Interviewer: What surface does the binder cover?

Designer: A glycine-rich loop, the strands beside it and neighboring helices on FJZ97_02350, a nucleoid-associated protein from a Chloroflexota bacterium. All structures and changes in binding here are predictions, not measurements.

Interviewer: The target sequence is: MLSQVQRMQAELAQAQADLADQTIEASAGGGAVKVVMTGTQECRSITIDPGLLQSGDTGMVQDLVLLAVNQAIRDSQLLAARRLGPLTGGLAP

The starting nanobody, numbered sequentially, is: QVQLVESGGGLVQPGGSLRLSCAASGITFSRYIVGWYRQAPGKQRELVARSVTASAIAYADSVKGRFTISRDNDKSTVYLQMNSLKPEDTAVYYCNIGDIYAANEEEDQSWGQGTQVTVSS

That is our first template, meaning the best design so far. Does the V52A/S55Q design lose affinity?

Designer: No, predicted affinity is about the same. In CDR2, Val52 rests on the target's Gly29 and Ala32, and the binder's Ser55 hydrogen-bonds to the backbone of target Gly51. The new design's pose is too uncertain to show what replaces these contacts. The template stays.

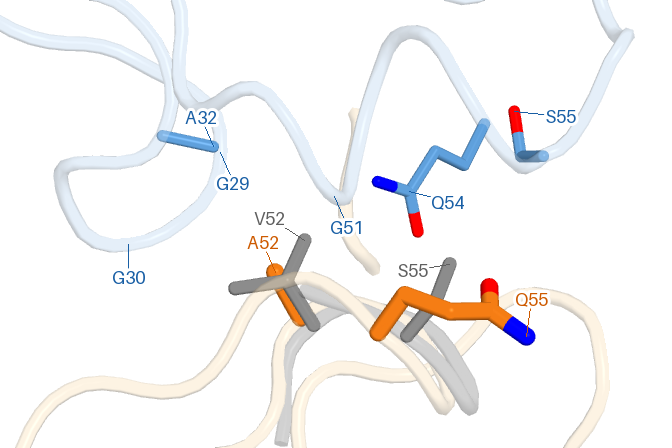
V52A/S55Q near target Gly29, Ala32 and Gly51, with old side chains gray, new ones orange and target residues blue. Here and below, any dashes link polar atoms that lie close in one sampled model; some don't hold up in repeat predictions, and the text doesn't count them.

Interviewer: Is the interaction likely to be reinforced by A103V?

Designer: Yes, likely reinforced, and this becomes the template. Ala103 in CDR3 only grazes the target's Gln71, whereas valine packs against both Gln71 and Leu67, plausibly filling spare room. The pose also shifts: binder residues 52 and 55 lose contacts, while Arg50 in CDR2 gains packing on target Gly31 and Ala32 and a salt bridge to Asp49.

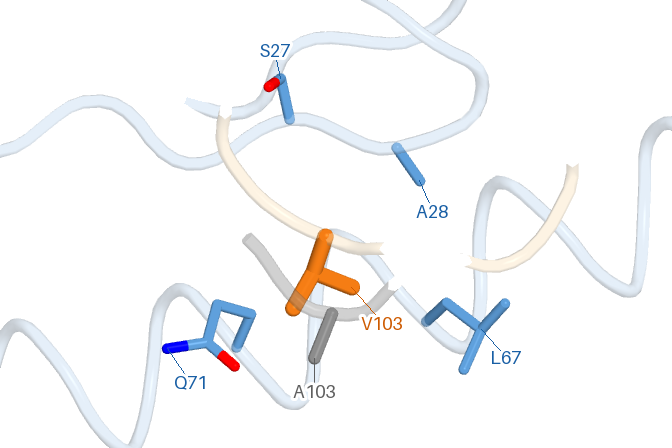
A103V beside target Leu67 and Gln71, with the old binder laid onto the new pose.

Interviewer: Is the N104H design a poorer binder than the template?

Designer: Yes, it is predicted to be poorer. Asn104 in CDR3 hydrogen-bonds to the backbone of target Ser27 and to Asp75. Histidine's bulkier ring may not reproduce that geometry, though no reliable pose emerges.

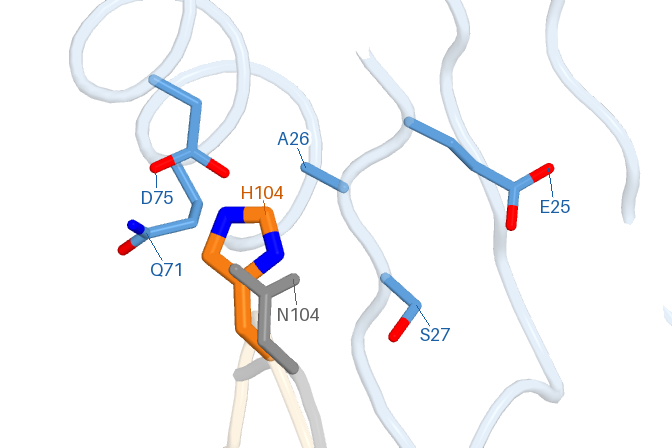
N104H near target Ser27 and Asp75, laid onto the earlier design's pose.

Interviewer: Does Y101D cost affinity?

Designer: Yes, the model has it losing affinity. Tyr101 in CDR3 lies against the target's Leu64 and Leu67. Aspartate's placement is uncertain, but a short, charged side chain probably suits those leucines badly, especially with the target's acidic Asp63 nearby.

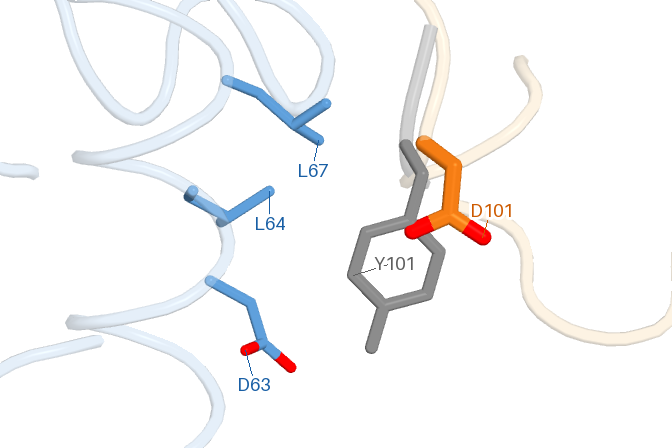
Y101D with target Asp63, Leu64 and Leu67.

Interviewer: Is V52I likely to reinforce the interaction?

Designer: No, it is likely left as is. In this template, the binder's Val52 only brushes the target. Isoleucine reaches target Asp49, but the binder's Arg50 loses its packing on Gly31 and Ala32, so the changes may cancel. Valine stays.

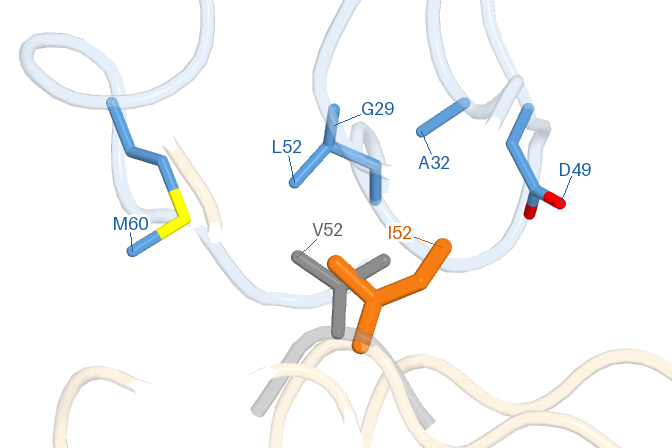
V52I among target Gly29, Ala32, Asp49, Leu52 and Met60.

Interviewer: Does V103I make a poorer binder?

Designer: Yes, a poorer one in the prediction. Valine already fits against the target's Leu67 and Gln71, and isoleucine's extra carbon may crowd that spot. There is no dependable pose to confirm it.

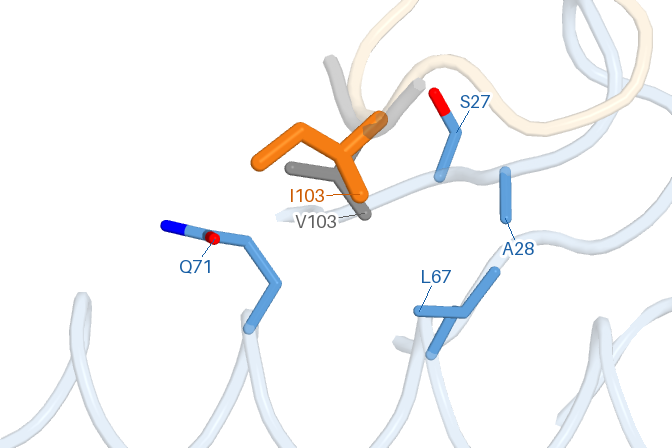
V103I next to target Leu67 and Gln71.

Interviewer: Does the V103P design lose affinity?

Designer: Yes, computed affinity falls. Proline keeps no steady contact where valine meets target Leu67 and Gln71. The pose shifts, restoring some starting contacts at binder positions 52 and 55 but costing Arg50 its salt bridge and some packing. Proline's constrained backbone may be responsible.

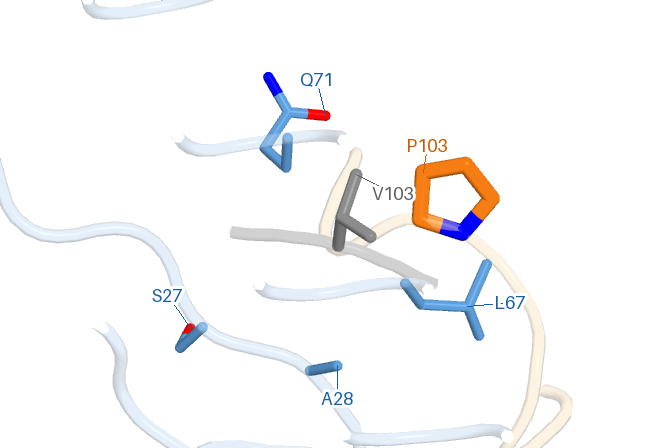
V103P with target Leu67 and Gln71.

Interviewer: Would V103H reinforce the interaction?

Designer: No, it would likely undermine it. The pose is unresolved, but a larger, polar ring seems a poor substitute for valine against target Leu67 and Gln71. Together, these designs suggest a snug site for a small, branched hydrophobic group.

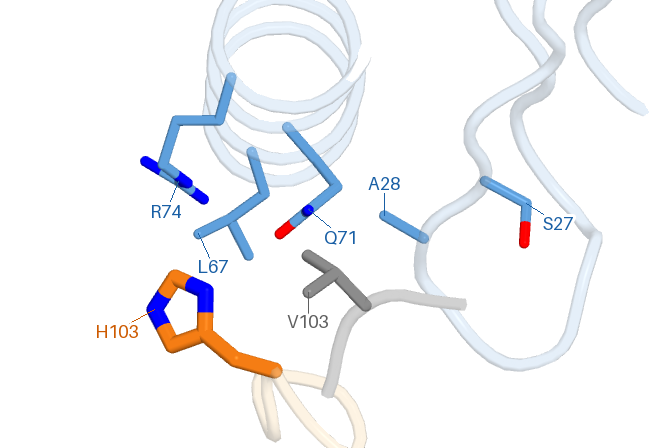
V103H near target Leu67, Gln71 and Arg74.

Interviewer: Is I33E/R50F a poorer binder than the template?

Designer: Yes, far poorer by prediction. Ile33 in CDR1 packs against target Gly29, while Arg50 hydrogen-bonds to the Gly30 backbone and pairs with Asp49. Phenylalanine can form neither polar link, and glutamate brings negative charge toward the loop. No pose is trustworthy, and the two effects cannot be separated.

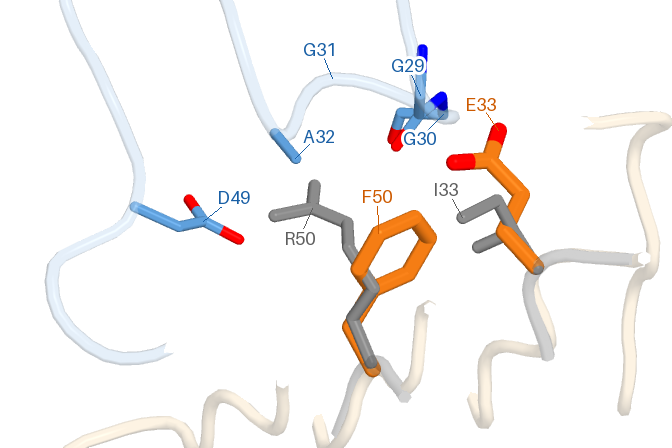
I33E/R50F near target Gly29, Gly30 and Asp49, laid onto the earlier design's pose.

Interviewer: Does R50L/V103A lose affinity?

Designer: Yes, the predicted loss is large. Leucine lacks arginine's charge and hydrogen-bond donors for the target's Asp49 and Gly30, and alanine undoes the earlier gain beside Leu67. Both may contribute, although the new contacts are uncertain.

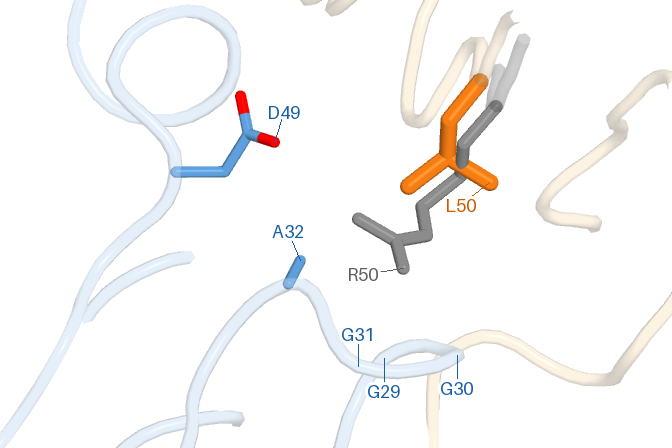
R50L beside target Gly30, Gly31, Ala32 and Asp49.

Interviewer: Is R50E/I57H likely to reinforce the interaction?

Designer: No, likely to undermine it. Glutamate reverses the charge facing target Asp49, which could turn attraction into repulsion. Ile57 in CDR2 hardly reaches target Gly51, but without a clear pose or a separate design, histidine's share is unknown.

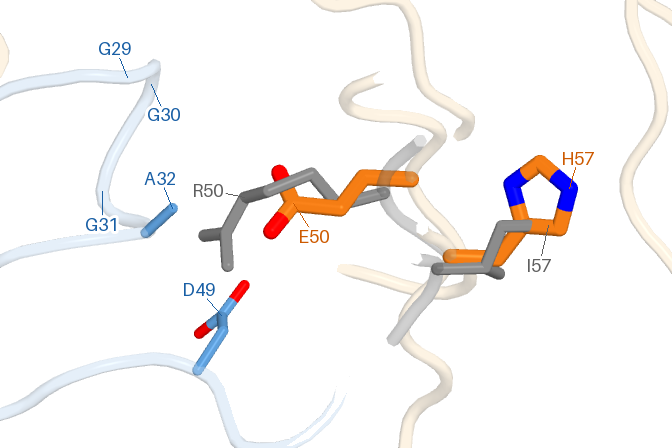
R50E/I57H near target Gly30 and Asp49, laid onto the earlier design's pose.

Interviewer: Is the A58N design a poorer binder?

Designer: No, it is modelled as a better one and becomes the template. Ala58 in CDR2 packs against target Asp49, which asparagine only skims. Elsewhere, the binder's Ser55 and Ala56 engage target Gly51 and Ile100 gains target Leu64, yet Arg50 loses its salt bridge and some packing. These mixed changes don't clearly explain the gain.

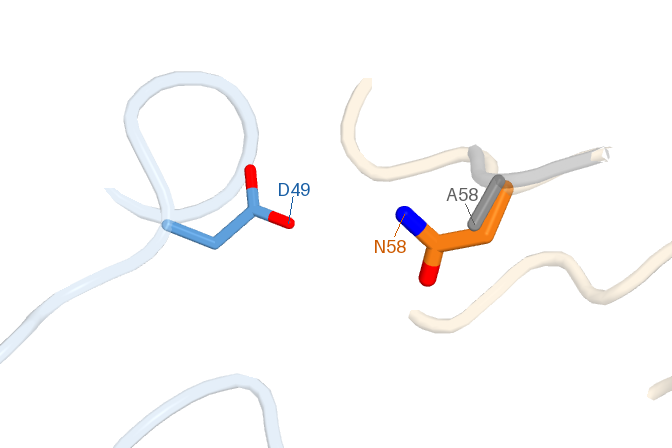
A58N beside target Asp49, with the old binder laid onto the new pose.

Interviewer: Does I33A cost affinity?

Designer: No, it gains predicted affinity and is carried forward. Alanine gives up isoleucine's packing on target Gly29, but the binder's Arg50 regains Gly31 and Ala32 and adds a hydrogen bond to the Gly31 backbone. The smaller side chain may let the target loop settle against arginine. Contacts with target Gly51, and Tyr101's with target Met60, are lost along the way.

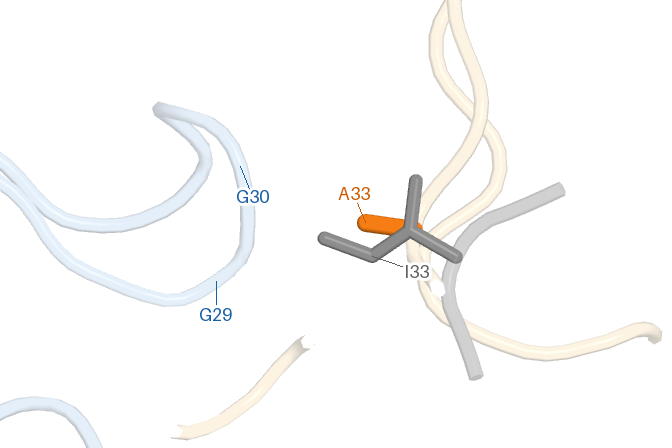
I33A next to target Gly29 and Gly30.

Interviewer: Is the interaction likely to be reinforced by I100L?

Designer: No, likely weakened. Both residues make the same backbone hydrogen bond from CDR3 to target Gly29, but only isoleucine packs against target Leu64. The two are the same size, so the branch position seems to matter.

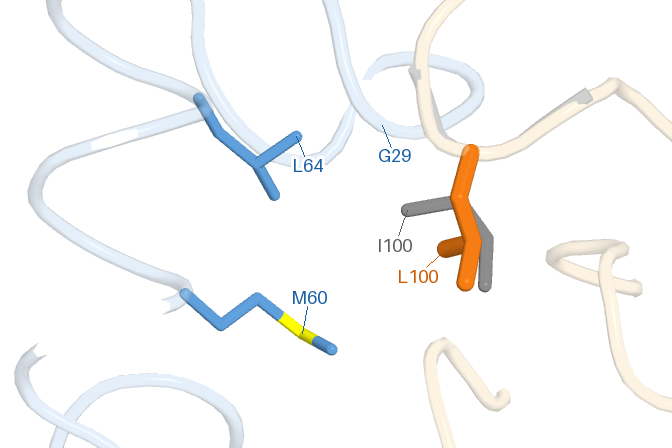
I100L with target Gly29, Met60 and Leu64.

Interviewer: Does G98P/D99P make a poorer binder?

Designer: No, a better one is predicted, and it takes over as template. Neither original CDR3 residue touches the target steadily. Pro98 now packs against target Gly30, Pro99 makes no lasting contact, and the binder's Tyr101 picks up target Met60 and Asp63. The prolines may stiffen CDR3 in a useful shape, but neither can be credited alone.

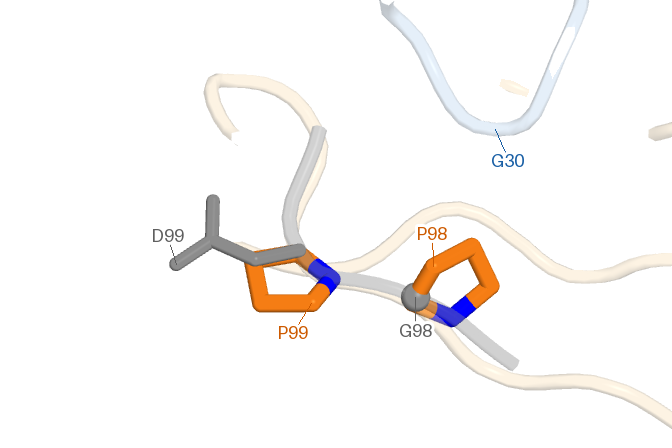
G98P/D99P beside target Gly30.

Interviewer: Does the R50N design lose affinity?

Designer: Yes, a loss is expected. In this template, Arg50 hydrogen-bonds to the backbones of target Gly30 and Gly31, packs along that loop and forms the Asp49 salt bridge. The shorter, neutral asparagine manages only a hydrogen bond to Asp49, and the binder's Pro98 loses its packing on Gly30. Reach and charge both appear useful.

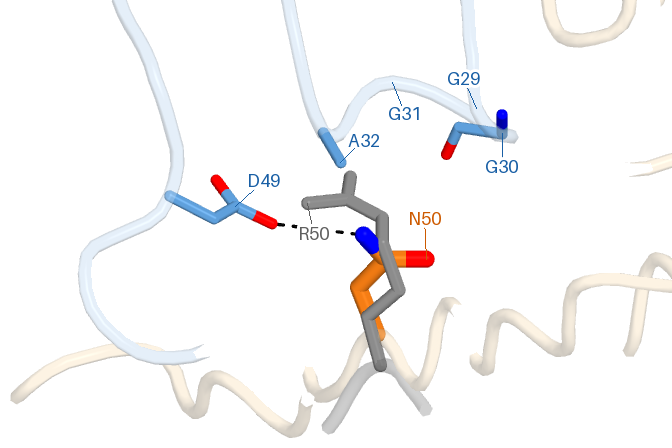
R50N with target Gly30, Gly31, Ala32 and Asp49.

Interviewer: Which design is best overall?

Designer: The one carrying I33A/A58N/G98P/D99P/A103V. It is predicted to bind far better than the start, with a confidently modelled interface, though real binding is unknown.

Its sequence is: QVQLVESGGGLVQPGGSLRLSCAASGITFSRYAVGWYRQAPGKQRELVARSVTASAINYADSVKGRFTISRDNDKSTVYLQMNSLKPEDTAVYYCNIPPIYAVNEEEDQSWGQGTQVTVSS

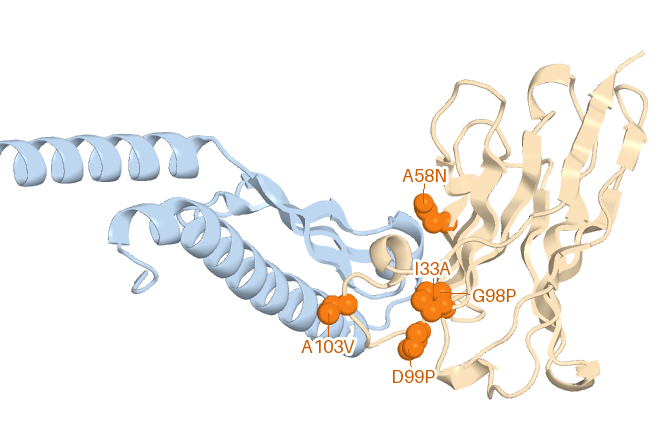
The final complex, with the target pale blue, the binder pale orange and side chains that differ from the start as orange spheres.

Interviewer: What does this target want from a binder?

Designer: The predictions favor a long, positive side chain at binder position 50, spanning the target's glycine loop and Asp49. Against the target's Met60, Leu64 and Leu67, they favor the shaped hydrophobic surface of Ile100, Tyr101 and Val103. The binder's Asn104 supplies a compact amide beside target Ser27 and Asp75. Alanine at 33, asparagine at 58 and the proline pair at 98 and 99 seem to help largely indirectly, while 52 tolerates some change.

They argue against replacing Arg50, putting an acid at 101, introducing histidine at 104 or moving the branch at 100. At 103, alanine, isoleucine, proline and histidine all fall short of valine.